User: The target is a PIN domain-containing protein from Asticcacaulis.

Target sequence: MTAVLDSSAVLALLWREKGCDIVETYLRDAMISTINLAEVYTKCTERSVDPGVVASVLAKQSVTIVDFSAPQALLAGKLRQQTKALGLSLGDRACLAVAMMERATVVTADKPWANVGLNLKIVVIR

Starting nanobody sequence: DVQLVESGGGLVQPGGSLRLSCAASESIPDYYFMAWYRQGPGEQRELVAVITRSGTTAYADSVKGRFTISRDNAKNMVYLLMSNLRPEDTAVYYCNRLAGNPWGQGTQVTVSS

The predicted pose of the binder on its target:
């Protein structure tokens, strides 16, 4: 089953946080938005991990990198109403937009996503 | 608590080769990313190479094409094969998980004629 990973799921894998083994099981046919990758690379920079090396690893995995498109931007904007009370950021809504358009399972480390009320399968890894 | 022991360093002439080894006290397979870093005199520690549990690798531009990282999960070993060594590769080399603590003592590589 195709999955889309949010930033927190990818970071859990990078830093070996609780639930990282679950993220690994989804890597084969996983997708990630370029918006969420920017967040990941920001965290890499903050920890003095060369984001170019991490980008090279991800490019060689079976992970599909999804550019953030105008249709995704519109959907992410529309999702504000349903997600505001849960505190989901623009990056979170970008991840959800990809998942809705691709009918993919969302993989996240953020518990509030379980209550988002969208017609999506959401795996919370911890 | 994983303890990391680096070995295989030494003095080598420019153009030479070395193979570094990293032994873990316990299960390297628990770490999806394993990496080699190096720290030259007066420099900050820099990421040199990374390898995933499945064997996917990536390298810093300064060593691409010359260094090869590998891992043997059954033996809890990570390796760095260094070829065509240059004086600027002189450093203490460390293995660790990505952005990990604590660090081992490292192994010194000196490239000099």

Expert: The structures and binding effects are computed, not measured, and may be mistaken.

User: What do D30N and Y31R do to the nanobody?

Expert: Together they are predicted to be very harmful, so the starting design remains the template, the best design so far. In its CDR1, Tyr31 rests against target Arg16, while Asp30 only grazes it. The variant has no reliable pose, but removing a negative charge and adding a positive one beside an arginine could cause repulsion.

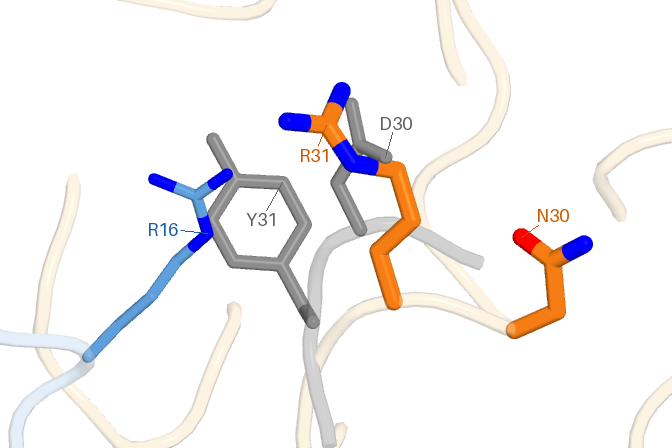
Y31R and D30N overlaid on the template's pose near target Arg16, with old side chains gray, new ones orange and target residues blue. Here and below, any dashes link polar atoms that lie close in one sampled model; the discussion ignores those that don't recur across predictions.

User: What about T56D with L98F?

Expert: This pair is predicted to be very harmful and is dropped. In the template, CDR2's Thr56 lies against target Lys60, and CDR3's Leu98 nestles among target Leu14, Trp15 and Val49. Aspartate might seem a good partner for lysine, and phenylalanine for a hydrophobic patch, but the variant cannot be placed confidently, and either replacement could be responsible.

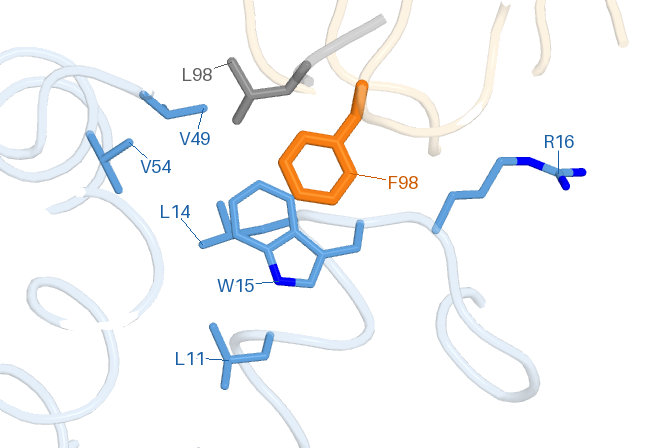
L98F overlaid on the template's pose, with target Leu14, Trp15 and Val49.

User: How do S54F and A58T fare?

Expert: They are predicted to be strongly harmful, and the template stands. Binder Ser54 just brushes target Gln61, whereas binder Ala58 sits against Val53, Ser56 and Val57 on a target helix. A branched threonine may not fit there, though no dependable pose shows this, and the new phenylalanine could also matter.

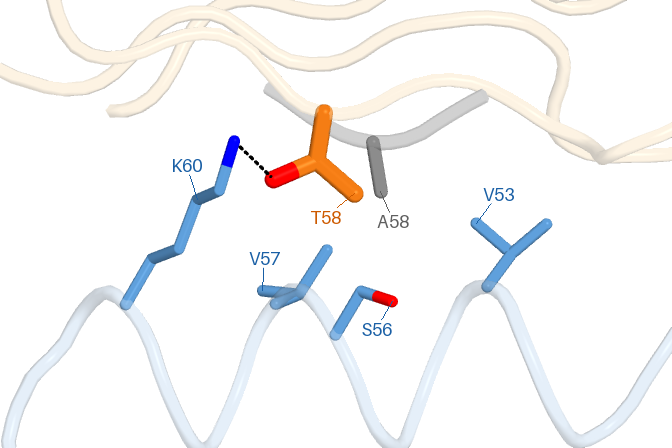
A58T beside target Val53, Ser56, Val57 and Lys60.

User: And D30Y with V50Y?

Expert: The prediction is very harmful, so neither stays. Binder Asp30 is peripheral, near target Arg16, while binder Val50 makes a hydrophobic contact with target Val53. A much larger tyrosine at position 50 might hold the surfaces apart, but where either new ring would sit is uncertain.

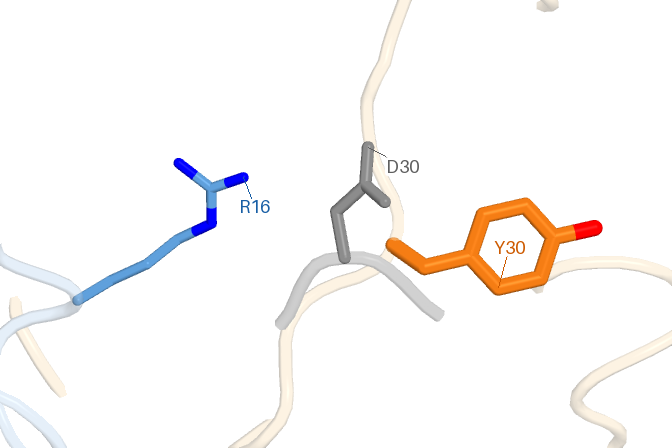
D30Y superimposed on the template's pose near target Arg16.

User: What happens with Y31N and L98F?

Expert: This round is predicted to be harmful, though less so than the earlier ones, and is discarded. It removes the binder ring lying on target Arg16 and enlarges the side chain facing target Leu14, Trp15 and Val49. No trustworthy pose emerges. Both variants with Phe98 lose ground, which casts suspicion on it without isolating it.

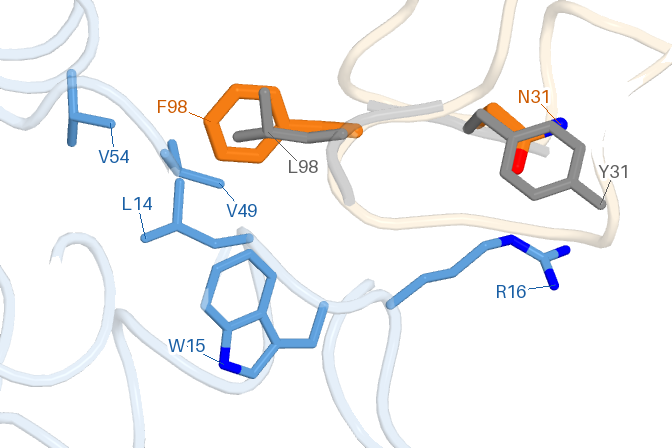
L98F and Y31N with target Leu14, Trp15, Arg16 and Val49.

User: What does Y59F do alone?

Expert: It is predicted to be helpful, and Phe59 enters the template. This CDR2 residue loses its hydroxyl but keeps its ring. It has only glancing contact with target Val53 before and after, so the contacts do not explain the gain.

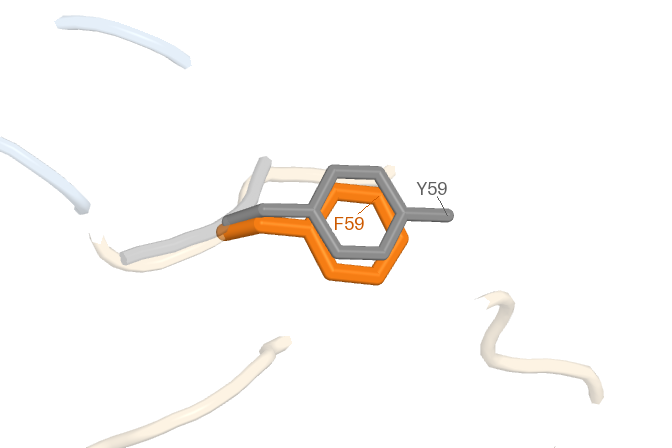
Y59F, with no target residue near enough to be drawn.

User: And L98R?

Expert: That replacement is predicted to be very harmful, so Leu98 stays. Leucine suits the nonpolar surface formed by target Leu14, Trp15 and Val49. The variant lacks a reliable pose, but a reasonable inference is that this patch cannot repay the cost of pulling a long, charged side chain out of water.

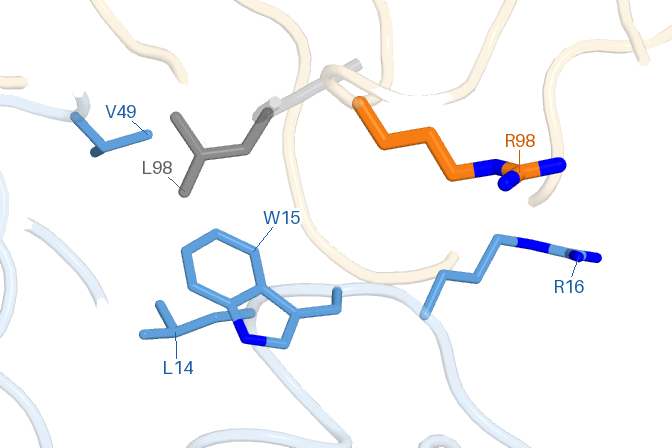
L98R overlaid on the template's pose among target Leu14, Trp15, Arg16 and Val49.

User: How does F33I compare with the template?

Expert: It is predicted to be strongly harmful and is rejected. Binder Phe33 presses against target Leu13, Leu14 and Val57, whereas isoleucine scarcely reaches Leu14. Its neighbours shift too: binder Tyr31 and Tyr32 gain hydrogen bonds to target Arg16, but Tyr32 loses its packing against target Leu13 and Glu24. Hydrophobicity alone seems insufficient without the ring's reach and flat shape.

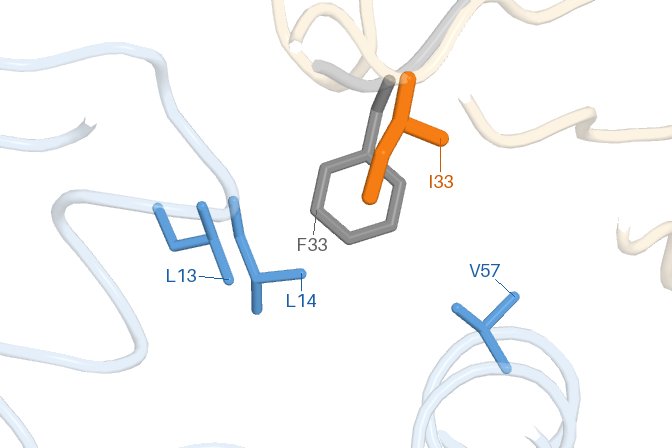
F33I facing target Leu13, Leu14 and Val57.

User: What about Y31F together with A58F?

Expert: The combination is predicted to be very harmful, leaving the template unchanged. Binder position 31 keeps a ring of the kind that lies on target Arg16, but position 58 gains considerable bulk where alanine meets target Val53, Ser56 and Val57. Crowding against that helix is plausible, although the variant's placement is unresolved and neither replacement is isolated.

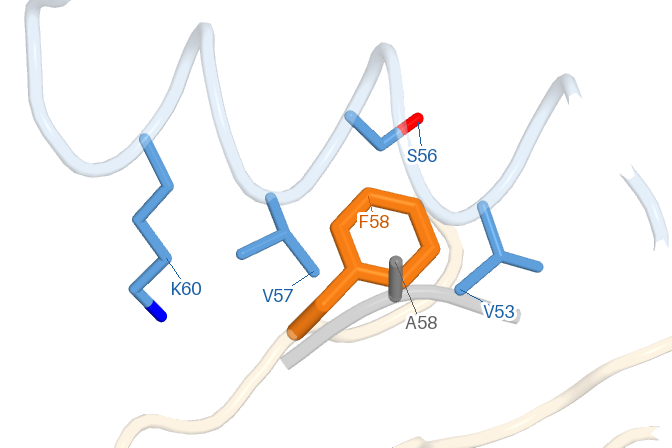
A58F with target Val53, Ser56, Val57 and Lys60.

User: What comes of R53K and T57S?

Expert: These are predicted to be helpful, and both join the template. Binder Lys53 keeps arginine's salt bridge to target Glu24, and binder Ser57 keeps the backbone hydrogen bond to target Lys60. Nearby, target Val57 gains contact with binder Val50 and loses it with Thr56. The gain may reflect a subtle resettling of CDR2, but cannot be assigned to either replacement.

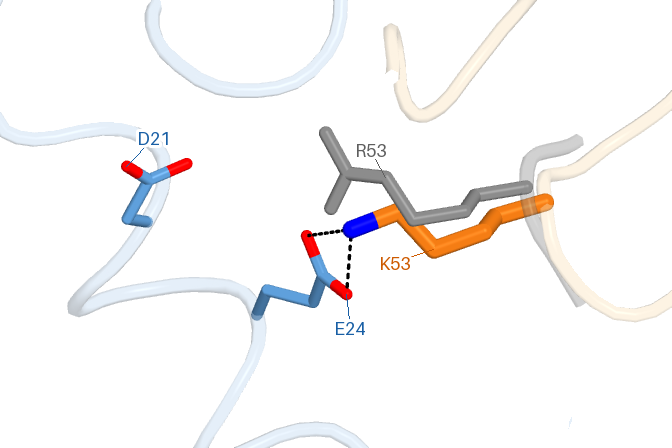
R53K near target Asp21 and Glu24.

User: And Y32S with F59G?

Expert: Very harmful is the prediction, and neither is kept. Binder Tyr32 lies across target Leu13, Glu24 and Leu27 and hydrogen-bonds to Gln61; serine gives all that up and merely skims target Arg16. Binder position 59 stays marginal, while Ala58 loses contact with target Val57. The missing ring at 32 is the likelier cause, though glycine could also loosen the binder.

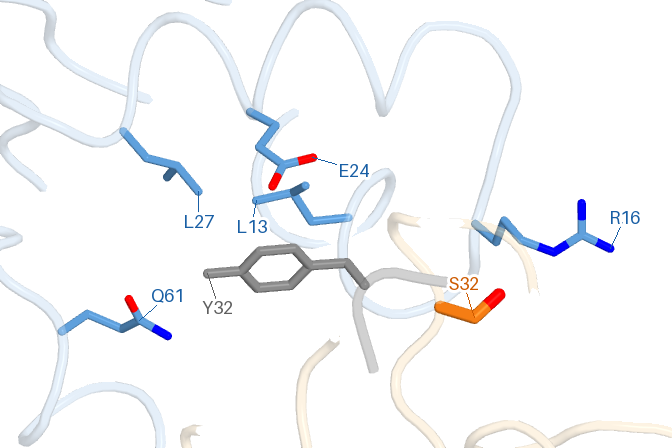
Y32S with target Leu13, Arg16, Glu24, Leu27 and Gln61.

User: How about Y32E and F33Y?

Expert: They are predicted to be severely harmful, so the template holds. No convincing pose is available to explain it. Glutamate would replace a well-packed ring with a negative charge near target Glu24, and tyrosine would bring a hydroxyl toward the nonpolar target Leu13, Leu14 and Val57. Either could be costly.

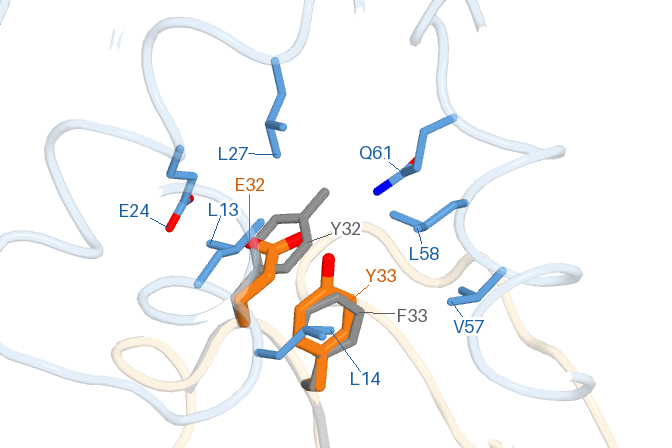
F33Y and Y32E laid over the template's pose, with target Leu13, Leu14, Glu24, Leu27 and Val57.

User: What do Y31W and F33L do?

Expert: This pair is predicted to be very harmful and is set aside. Tryptophan enlarges the ring beside target Arg16, while leucine removes the ring that meets target Leu13, Leu14 and Val57. The new contacts are uncertain, but the result agrees with F33I in suggesting that an aliphatic side chain fills this site poorly.

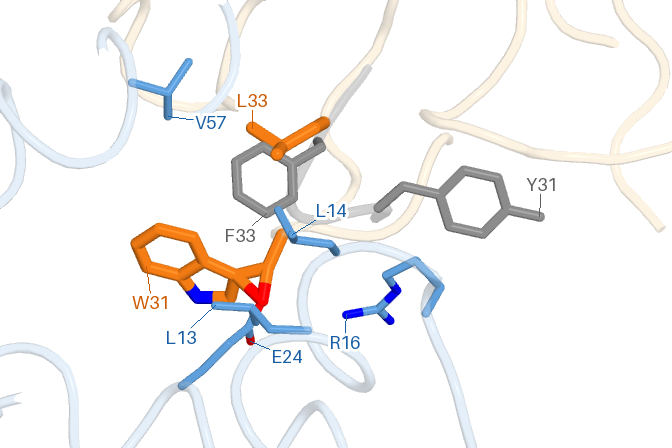
F33L and Y31W near target Leu13, Leu14, Arg16 and Val57.

User: What about Y32F with R97Q?

Expert: The round is predicted to be helpful, and the template takes both. Binder Phe32 still lies on target Leu13, Glu24 and Leu27, without tyrosine's hydrogen bond to Gln61. In CDR3, Gln97 gives up arginine's hydrogen bond to the backbone of target Trp15 and lightly touches target Arg16. Those bonds appear dispensable. Less positive charge near Arg16 may help, as may a less polar ring beside the leucines.

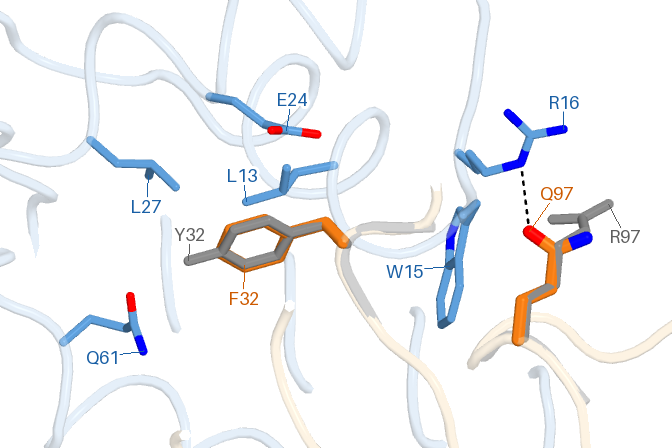
Y32F and R97Q with target Leu13, Trp15, Arg16, Glu24, Leu27 and Gln61.

User: And F32W plus L98V?

Expert: Together they are predicted to be very harmful, so Phe32 and Leu98 remain. Tryptophan may be too broad for the site by target Leu13, Glu24 and Leu27, and valine too short to reach target Leu14, Trp15 and Val49. Without a credible pose, both ideas are conjecture.

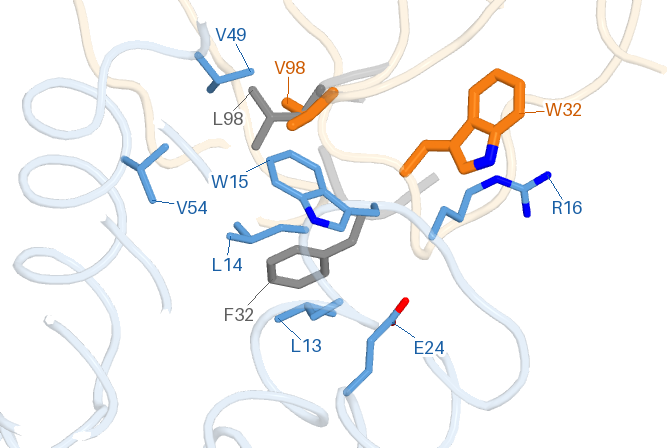
L98V and F32W overlaid on the template's pose, with target Leu13, Leu14, Trp15, Glu24 and Val49.

User: How do D30G and F33M turn out?

Expert: They are predicted to be strongly harmful and are not adopted. Binder Gly30 loses aspartate's faint contact with target Arg16. Binder Met33 meets target Val57 instead of Leu13 and Leu14. In CDR2, Val50 and Ala58 both lose target Val57, and Ala58 also loses target Ser56. Phe33 may therefore help seat the neighbouring loop, though the glycine could contribute.

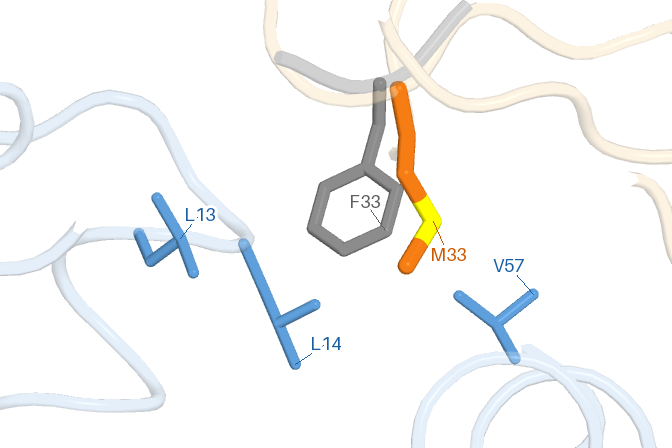
F33M beside target Leu13, Leu14 and Val57.

User: What happens with P29S and A99G?

Expert: The pair is predicted to be helpful and goes into the template. Binder position 29 has no lasting target contact in either form. Binder Gly99 trades alanine's packing on target Trp15 for a backbone hydrogen bond to target Arg47, while binder Thr56 loses a hydrogen bond to target Gln61. Both replacements free the backbone, which might let the loops settle better.

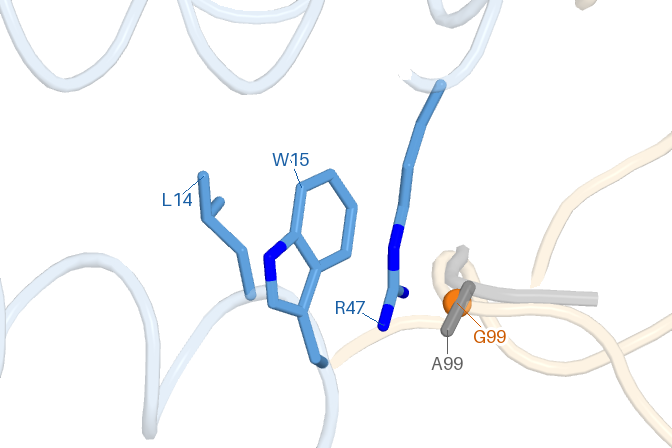
A99G with target Leu14, Trp15 and Arg47.

User: What does T52S do?

Expert: It is predicted to be harmless, changing little, so the template keeps Thr52. That CDR2 residue only skirts target Val57 and Gln61, and serine retains the light touch on Gln61. Binder Thr56 regains its hydrogen bond to Gln61, with no evident net benefit.

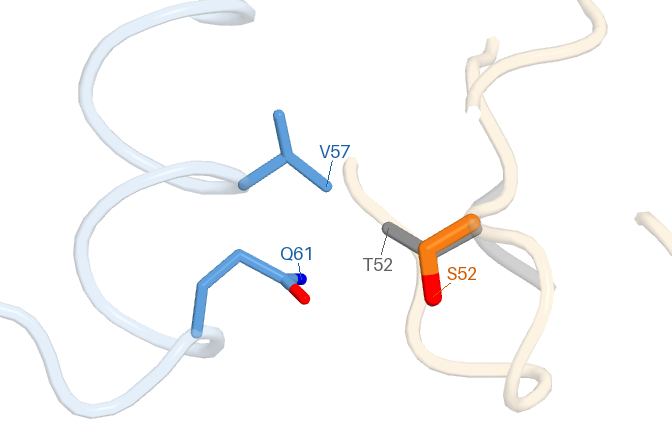
T52S near target Val57 and Gln61.

User: And F32Y with F33I?

Expert: These are predicted to be very harmful, and the template stays. Binder Tyr32 keeps the ring's packing and restores the hydrogen bond to target Gln61, but Ile33 hardly reaches target Leu14 and loses Leu13 and Val57. Binder Val50 and Ala58 also lose target Val57, although Leu98 gains packing on target Trp15 and Val49. Since F33I alone is predicted to be strongly harmful, it is the likely cause.

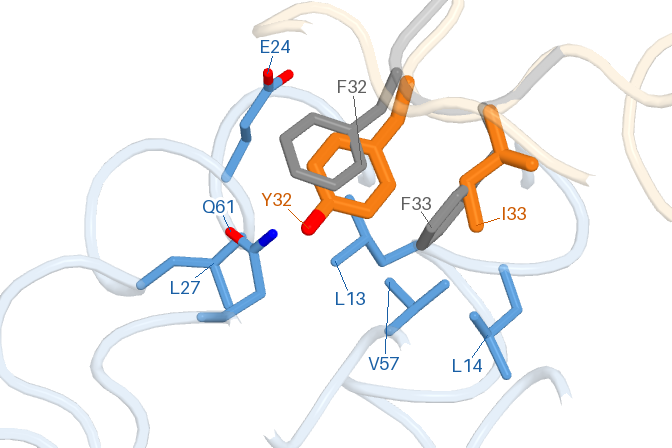
F32Y and F33I with target Leu13, Leu14, Glu24, Leu27, Val57 and Gln61.

User: Which design is best overall?

Expert: It is the template carrying P29S, Y32F, R53K, T57S, Y59F, R97Q and A99G. It is predicted to be far better than the start, with a confidently modelled interface.

Final sequence: DVQLVESGGGLVQPGGSLRLSCAASESISDYFFMAWYRQGPGEQRELVAVITKSGTSAFADSVKGRFTISRDNAKNMVYLLMSNLRPEDTAVYYCNQLGGNPWGQGTQVTVSS

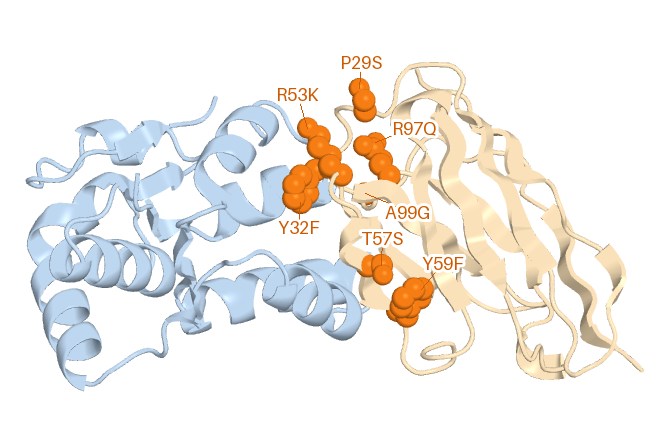
The whole final complex, with the target pale blue, the binder pale orange and side chains that differ from the start as orange spheres.

User: What does this target want from a binder?

Expert: The predictions favor closely fitted hydrophobic side chains. Binder position 33 does best with phenylalanine against target Leu13, Leu14 and Val57, and position 32 with phenylalanine or tyrosine across target Leu13, Glu24 and Leu27. Leucine is preferred at binder position 98, beside target Leu14. The best design also keeps compact Val50 and Ala58 against the target helix bearing Val53, Ser56 and Val57.

Around that core, it places Tyr31 and neutral Gln97 on target Arg16, a positive residue at 53 opposite target Glu24, and backbone hydrogen bonds from Ser57 and Gly99 to target Lys60 and Arg47, respectively.

The clearest things to avoid in the binder are isoleucine at 33 and arginine at 98. Paired replacements also argue, less directly, against other substitutes at those positions, extra bulk at 50 or 58, and a small, acidic or oversized residue at 32. Overall, the predictions favor preserving the core's packing over adding hydrogen bonds.